# Designing a nanobody against a PemK/MazF family toxin

The target is a PemK/MazF family toxin from a type II toxin-antitoxin system of Ignavibacteriota, and the binder is a nanobody.

Target sequence: MSRIDPVPPKYGEVWLVESREEESASDLWPAVVISSDAMEQMPLRLVAKIKNFQKGSGLWCVEVPQEKSSGLDQPAVVDAMQICSIETGRCRKRLGRLPADCMVEVAAAVAILVEHE

Starting nanobody: QVQLVESGGGLVQAGGSLRLSCTASGRTSSINFMAWFRQAPGKEREFLATVLWSDGWTYYMDSVKGRFTISRDKGKNTVYLQMDSLKPEDTAVYYCTATNWDPTNTRYWGQGTQVTVSS

Predicted structure:
């Protein structure tokens, strides 16, 4: 159907993002947008990388609920320790969106890591 | 434990075509992407194209877009690279890869197949 979603990446959406390295292959990684939609006009998004589920993950890893809305077909976690800024043009395919409750947990994990009180 | 076997390389005249194949075996249920890379002598490995295994979505580097086509056959656990309008600059060892969604990028590699494009 759609090859590339032209809409800007929004908070809580899961995207395949292209990591930018000048000489290396462009690898695509699933990530969730954690930057606020209040910043939508910015050409950048803050994302947290998604990886396969591993038992014993630290507090910074948030399990993704097994729902089709996320677009993830295997058990996965959001790794709040792997946050990066990505240009919106590097968001290549929208896979889905995480539930709001999951995003609350992601935000909590980030807050722990940055010592927010 | 995924094994990848490439085939279809060889010598071809400029302007010609080749079709590469790569068949995956072993614990293939964890594969999310299959992709093609190449490496010319004295150069770094270069990503060319990938296919998302679940729905067939494809992504290409600009250098090969329009000339190369990646496709897959899930029933055969096989990914293909159709290479058209070949140039001497396409001469390289071509590698098939398979990965999951692990951010540390667990990637399996084939042994590679040589493609030589003569002028």
């Amino acid at each position: 159907m759609s090859r590339i979603d032209p809409v800007p990446p929004k908070y809580g959406e899961v995207w395949l993002v292209e990591s930018r390295e000048e000489e290396s292959a462009s690898d695509l990684w699933p990530a969730v947008v954690i930057s606020s939609d209040a910043m939508e006009q910015m050409p950048l998004r803050l994302v947290a990388k998604i990886k396969n589920f591993q038992k014993g993950s630290g507090l910074w890893c948030v399990e993704v609920p097994q729902e089709k809305s996320s677009g993830l077909d295997q058990p996965a976690v959001v790794d709040a320790m792997q946050i990066c800024s990505i240009e919106t043009g590097r968001c290549r395919k929208r896979l889905g969106r995480l539930p709001a409750d999951c995003m609350v947990e992601v935000a909590a994990a980030v807050a722990i890591l940055v010592e927010h009180e | 434990q995924v094994q990848l076997v490439e085939s279809g390389g060889g010598l071809v005249q400029a302007g010609g075509s080749l079709r590469l194949s790569c068949t995956a075996s072993g614990r293939t249920s964890s594969i999310n992407f299959m992709a093609w890379f190449r490496q010319a002598p004295g150069k770094e490995r270069e990503f060319l194209a990938t296919v998302l295994w679940s729905d067939g979505w494809t992504y290409y580097m600009d250098s090969v877009k329009g000339r190369f086509t990646i496709s897959r056959d899930k029933g055969k656990n096989t990914v293909y690279l159709q290479m058209d309008s070949l140039k001497p600059e396409d001469t390289a060892v071509y590698y098939c890869t398979a990965t999951n969604w692990d951010p540390t990028n667990t990637r399996y590699w084939g042994q590679g197949t040589q493609v030589t494009v003569s002028s």

The site spans strands and loops of the target. The strands present nonpolar L16, L28, W29 and P30, polar N52, and basic K49, K51, R92 and K93. The loops add A25 to D27, Q54, and L72 to Q74. Numbering is sequential along each chain and follows no antibody scheme.

All structures and changes in binding described here are predicted, not measured. Each design is made from the best one so far, called the reference, and compared with it. Residues belong to the nanobody unless marked as the target's.

## 1. S29A

S29 in CDR1 only grazes target Q74. In the prediction, S29A seems to enhance affinity, and this design becomes the reference.

Alanine is just as peripheral, but the pose shifts. N32 gains a hydrogen bond to target N52 and W101 gains one to the backbone of target L28, while W101 leaves target L72 and Y59 trades target E18 for A25. The benefit may lie in this rearrangement, since the contacts at position 29 do not explain it.

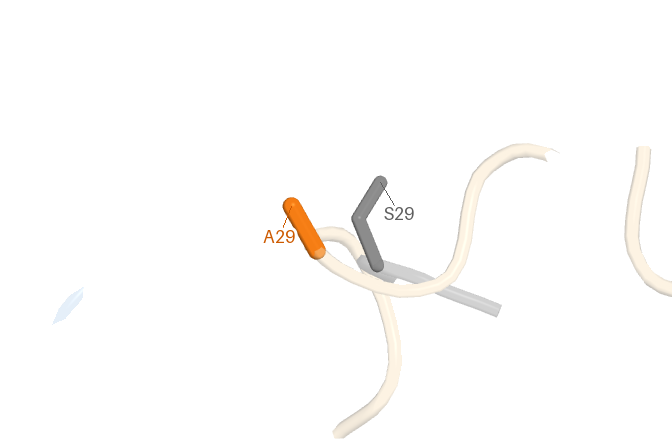
S29A, with the old side chain gray and the new one orange; target residues, otherwise blue, are too distant to be drawn. Throughout, dashed lines are the polar contacts of just the one model drawn; the description keeps to bonds found in a majority of the models.

## 2. T50L and P103D

T50 in CDR2 has no steady partner, while P103 in CDR3 rests against target K51 and Q54. The predicted effect of T50L with P103D on binding is strongly favorable, and both are carried forward.

L50 reaches target L28. D103 forms a salt bridge with target K51 and a backbone hydrogen bond to target K49, though it lies near the like charge of target D79. D102 and N105 also gain bonds to target K49. Better burial of the target leucine and the new CDR3 bonds are both plausible causes, and this design cannot separate them.

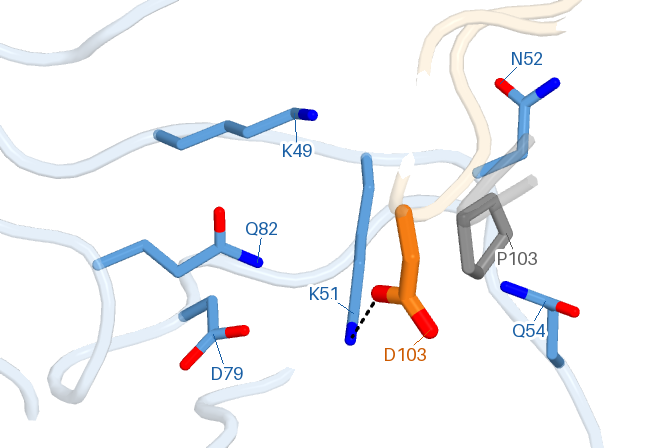
P103D beside target K49, K51, Q54 and D79.

## 3. N32A, Y59A and R107S

N32 in CDR1 hydrogen-bonds to target N52, Y59 in CDR2 lies against target A25 and R92, and R107 in CDR3 bonds to the backbone of target S26. For N32A, Y59A and R107S together, the model gives greatly impaired binding.

No reliable pose emerges. Shortening all these side chains probably removes too much support, but the share of each is unknown.

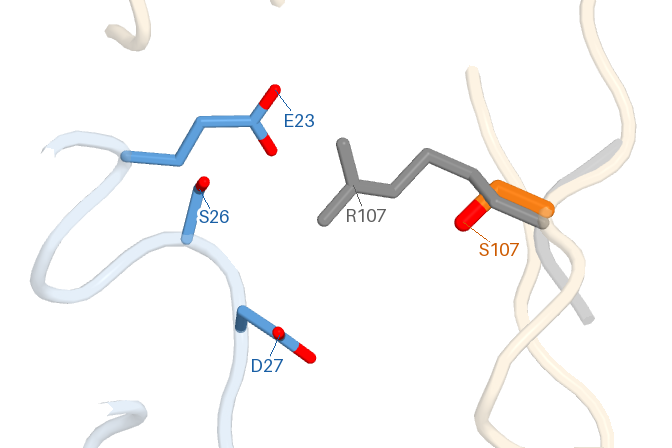
R107S laid onto the reference pose, near target E23, S26 and D27.

## 4. F33N, W101F and D102G

F33 in CDR1 touches target L28. In CDR3, W101 contacts target L16, W29 and P30 and bonds to the target backbone at L28 and N52, while the D102 backbone bonds to target K49. As modelled, F33N, W101F and D102G seem to diminish affinity sharply.

The complex cannot be placed with confidence. Lost aromatic surface over the target's nonpolar patch is a possible cause.

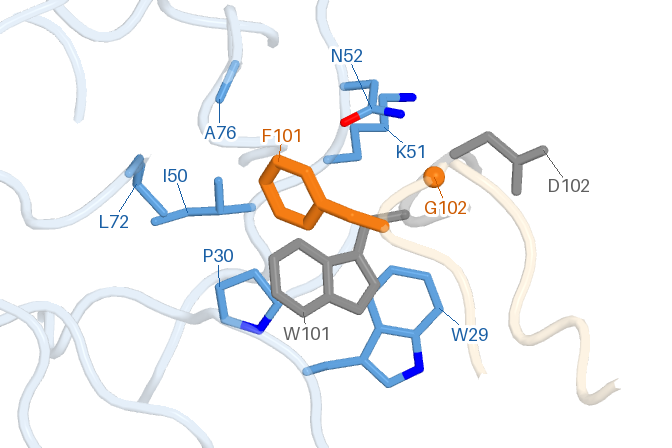
W101F and D102G near target W29, P30, K51 and N52.

## 5. F33Y and W57R

F33 and the CDR2 residue W57 both cover target L28, and W57 also lies against target K93. The computed effect of F33Y with W57R on binding is highly detrimental.

The new contacts are uncertain. Arginine would bring positive charge toward target R92 and K93, and tyrosine would add a hydroxyl beside a leucine, so either could be responsible.

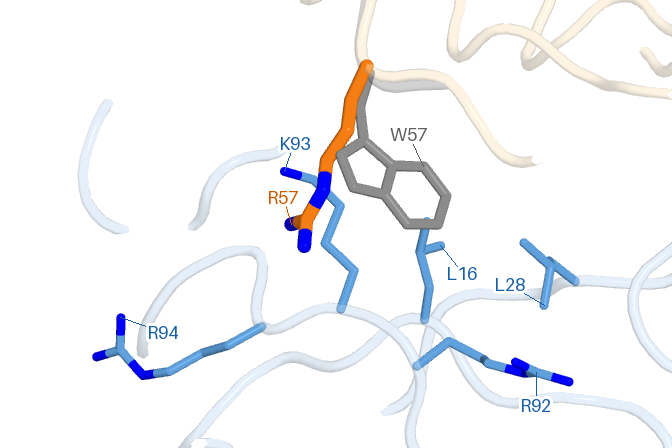
W57R overlaid on the reference pose, with target L16, L28, R92 and K93.

## 6. S54L, D55N and R107S

In CDR2, S54 touches target D73 and D55 forms a salt bridge with target K93, while R107 holds the backbone of target S26. The model reports much weaker binding for S54L, D55N and R107S combined.

There is no dependable structure to inspect. The neutralized aspartate, the shortened arginine and a bulky leucine beside a charged loop may each contribute.

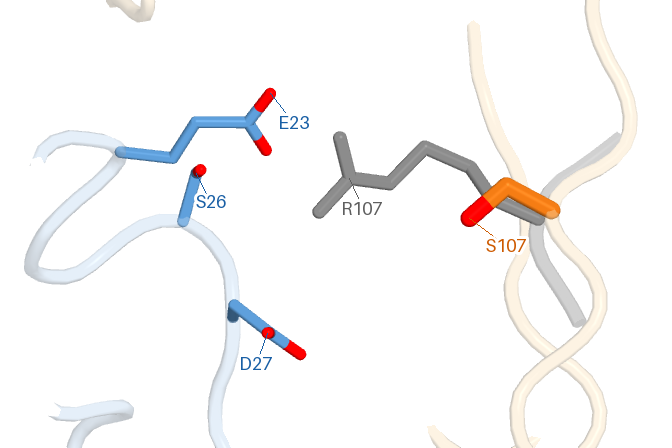
R107S superimposed on the reference pose, beside target E23, S26 and D27.

## 7. W101F

The W101 ring sits against target L16, W29 and P30 and donates a hydrogen bond to the backbone of target L28. W101F alone is predicted to diminish affinity.

Phenylalanine keeps its contacts with target L16 and P30 and the backbone bond to target N52, but loses target W29 and has no ring NH to offer target L28. N105 bonds to that backbone instead, and F33 slips off target L28. The indole's combination of size and a hydrogen bond donor probably suits this spot better.

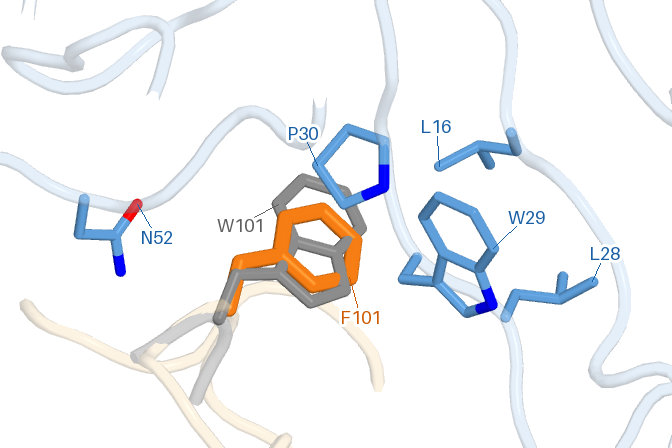
W101F among target L16, L28, W29, P30 and N52.

## 8. A29S

A29 bonds through its backbone to target Q74, and A29S restores the starting residue. The predicted effect on binding is about neutral, so the reference keeps alanine.

Serine makes the same bond, which needs no particular side chain. Whatever alanine offers in design 1 apparently depends on the surrounding sequence or pose.

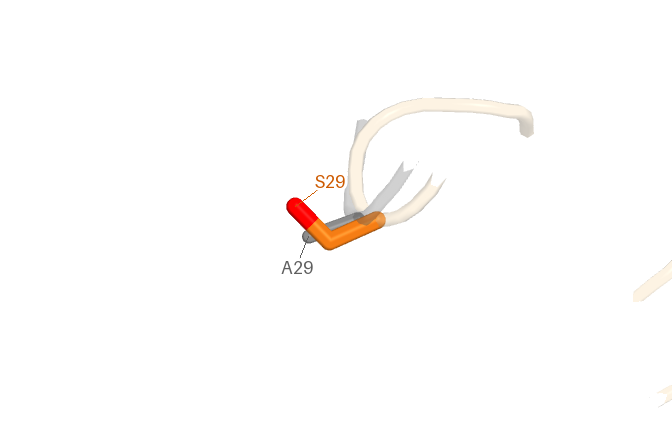
A29S, with no target residue near enough to be drawn.

## 9. R107N

R107 reaches the backbone of target S26 with a hydrogen bond. For R107N, the model gives severely impaired binding.

Asparagine only brushes target D27. Framework residues F37 and F47, along with Y59, also lose contacts with target A25 or S26. The long arginine may therefore hold this target loop against the body of the nanobody.

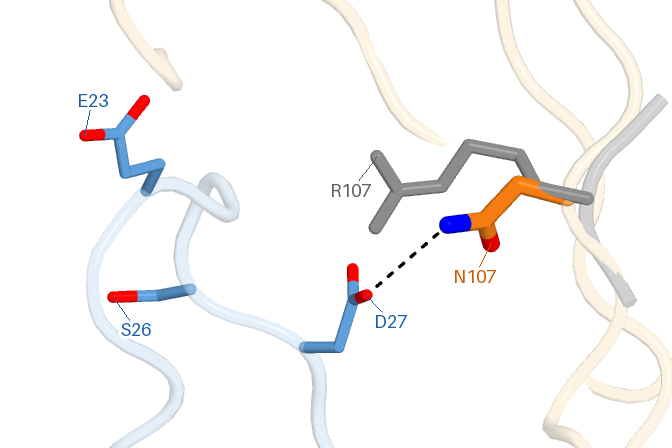
R107N near target E23, S26 and D27.

## 10. F33N

The F33 ring rests on target L28. In the prediction, F33N alone seems to diminish affinity greatly.

No trustworthy pose remains. A small polar amide is probably a poor cover for leucine, and this replacement could be enough to account for design 4.

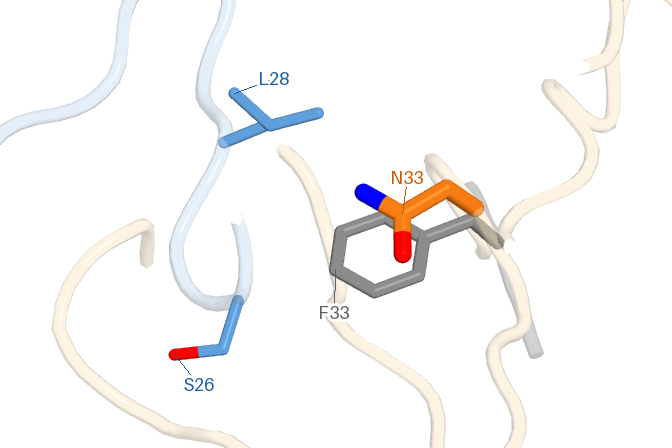
F33N with target S26 and L28.

## 11. Y59A and D103G

Y59 contacts target A25 and R92, while D103 pairs with target K51 close to target D79. The modelled effect of Y59A with D103G on binding is roughly neutral, and neither is kept.

A59 scarcely reaches target R92. G103 gives up the salt bridge but retains the backbone bond to target K49. Unless their effects cancel, both old side chains look dispensable, perhaps in the aspartate's case because repulsion offsets its attraction.

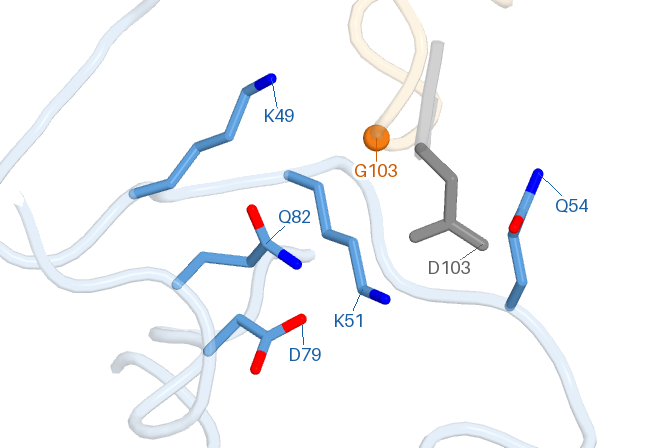
D103G beside target K49, K51 and D79.

## 12. N32I and L50F

N32 hydrogen-bonds to target N52, and L50 sits against target L28. The model reports far poorer binding for N32I with L50F.

The binding geometry is unresolved. Isoleucine cannot make the amide's hydrogen bond, and phenylalanine may crowd the space around target L28.

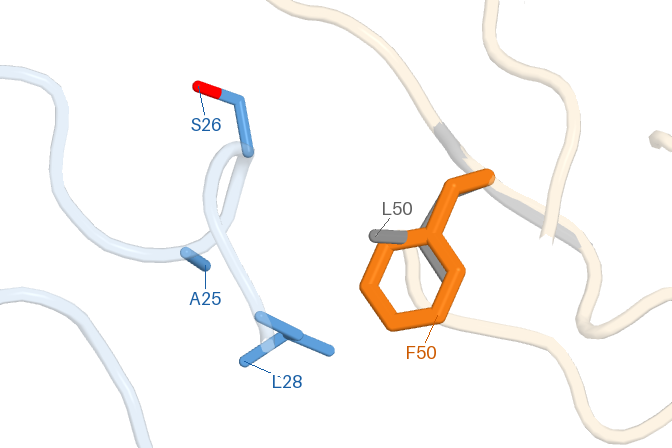
L50F laid onto the reference pose, near target A25, S26 and L28.

## 13. S54L, D55Q and D102Q

S54 meets target D73, D55 pairs with target K93, and the D102 backbone bonds to target K49. Together, S54L, D55Q and D102Q are expected to diminish affinity steeply.

No convincing complex is found. As in design 6, leucine at 54 accompanies a loss of charge at 55, which suggests a sensitive CDR2 turn without singling out either position.

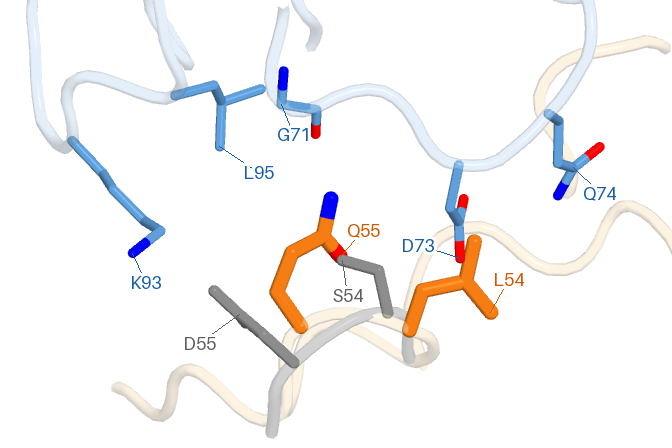
S54L and D55Q overlaid on the reference pose, with target D73, Q74, K93 and L95.

## 14. L50V and L52I

L50 contacts target L28, and its CDR2 neighbor L52 contacts target L16 and K93. The predicted effect of L50V with L52I on binding is strongly detrimental.

The pose is too uncertain to read. Both new residues are hydrophobic, but they branch closer to the backbone and valine is shorter, so shape and reach probably matter here.

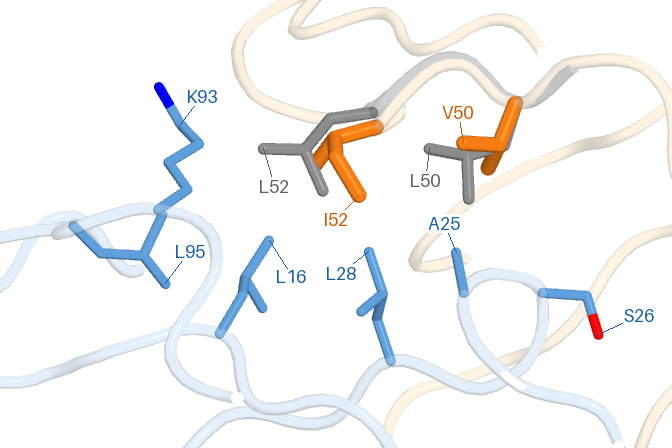
L50V and L52I superimposed on the reference pose, beside target L16, L28 and K93.

## 15. D103S

D103 engages target K51 through its charge and target K49 through its backbone. For D103S, the model gives essentially unaltered binding, and the reference stands.

Serine keeps the backbone bond and hydrogen-bonds to target K51. In agreement with design 11, the negative charge appears to bring little net benefit.

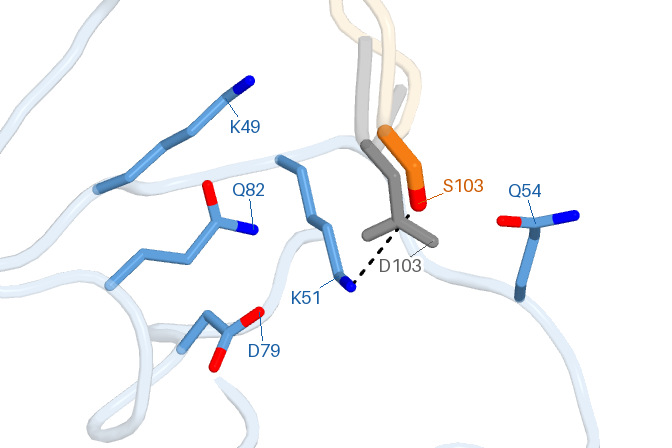
D103S near target K49, K51 and D79.

## 16. A29S, D103G and T104I

The A29 backbone bonds to target Q74, D103 engages target K49 and K51, and T104 in CDR3 just skims target K49. As computed, A29S, D103G and T104I seem to enhance affinity, and this design becomes the reference.

S29 and G103 keep their backbone bonds, and I104 has no lasting target contact. N105 moves from target K49 to the backbone of target L28. Since A29S and D103G each appear in neutral designs, T104I or the combination may favor a useful CDR3 shape, but the contacts do not explain the gain.

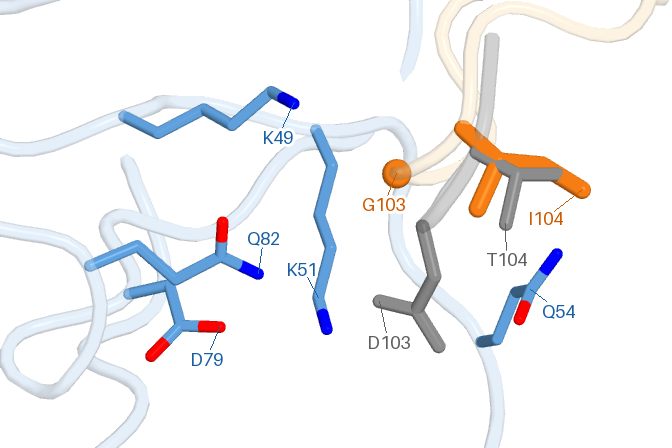
D103G and T104I with target K49, K51, Q54 and D79.

## 17. N32R, Y59T and N105I

N32 bonds to target N52, Y59 touches target A25, and N105 bonds to target D27 and the backbone of target L28. The modelled effect of N32R, Y59T and N105I on binding is very unfavorable.

No credible pose is obtained. Isoleucine cannot supply the side-chain bonds of N105, and arginine may be too long for position 32. Every design that replaces N32 fares badly, though always alongside other replacements.

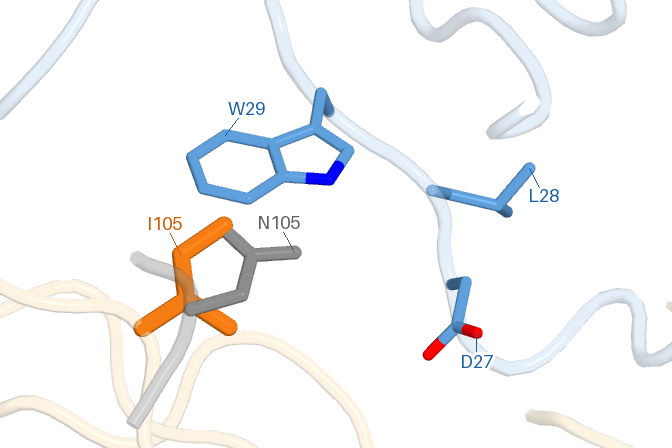
N105I beside target D27, L28 and W29.

## 18. W57F

W57 spans target L28 and K93. The model reports greatly impaired binding for W57F.

The nanobody has no well-defined placement. An aromatic ring alone is apparently insufficient, perhaps because it takes the larger indole to cover both the leucine and the lysine's aliphatic stem.

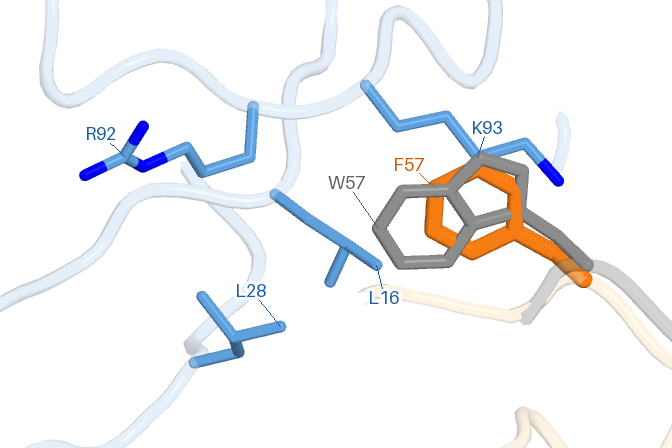
W57F near target L16, L28, R92 and K93.

## What this target wants from a binder

The best design is design 16, which is predicted to bind far better than the start and differs from it by T50L, P103G and T104I.

Final nanobody: QVQLVESGGGLVQAGGSLRLSCTASGRTSSINFMAWFRQAPGKEREFLALVLWSDGWTYYMDSVKGRFTISRDKGKNTVYLQMDSLKPEDTAVYYCTATNWDGINTRYWGQGTQVTVSS

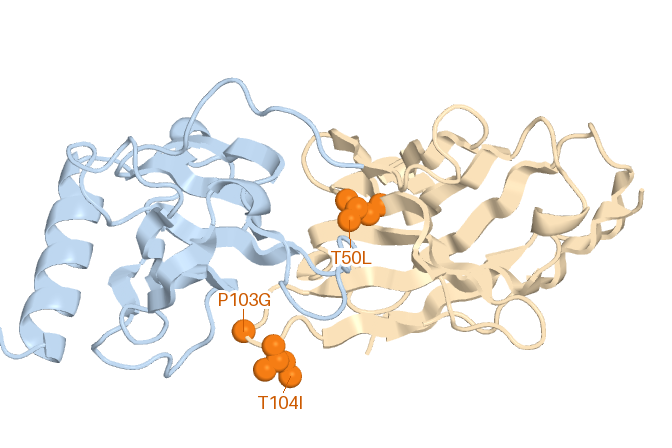
The final complex, with the target pale blue, the nanobody pale orange and the side chains that differ from the start as orange spheres.

The predictions favor a closely fitted hydrophobic cover over target L16, L28 and P30, built from F33, L50, L52, W57 and W101. Single replacements support phenylalanine at 33 and tryptophan at 57 and 101, while the case for leucine at 50 and 52 rests on combined changes.

Around this core, they favor a long arginine at 107 that reaches the backbone of target S26. With less certainty, they favor N32 facing target N52, D55 paired with target K93, a small residue at 54, and N105 bonding to target D27 and L28.

Positions 29 and 103 bond through their backbones and accept several small residues, and position 59 appears to tolerate alanine. The changes to avoid, according to the predictions, are shrinking the core aromatics or making them polar, reshaping both CDR2 leucines, and shortening R107.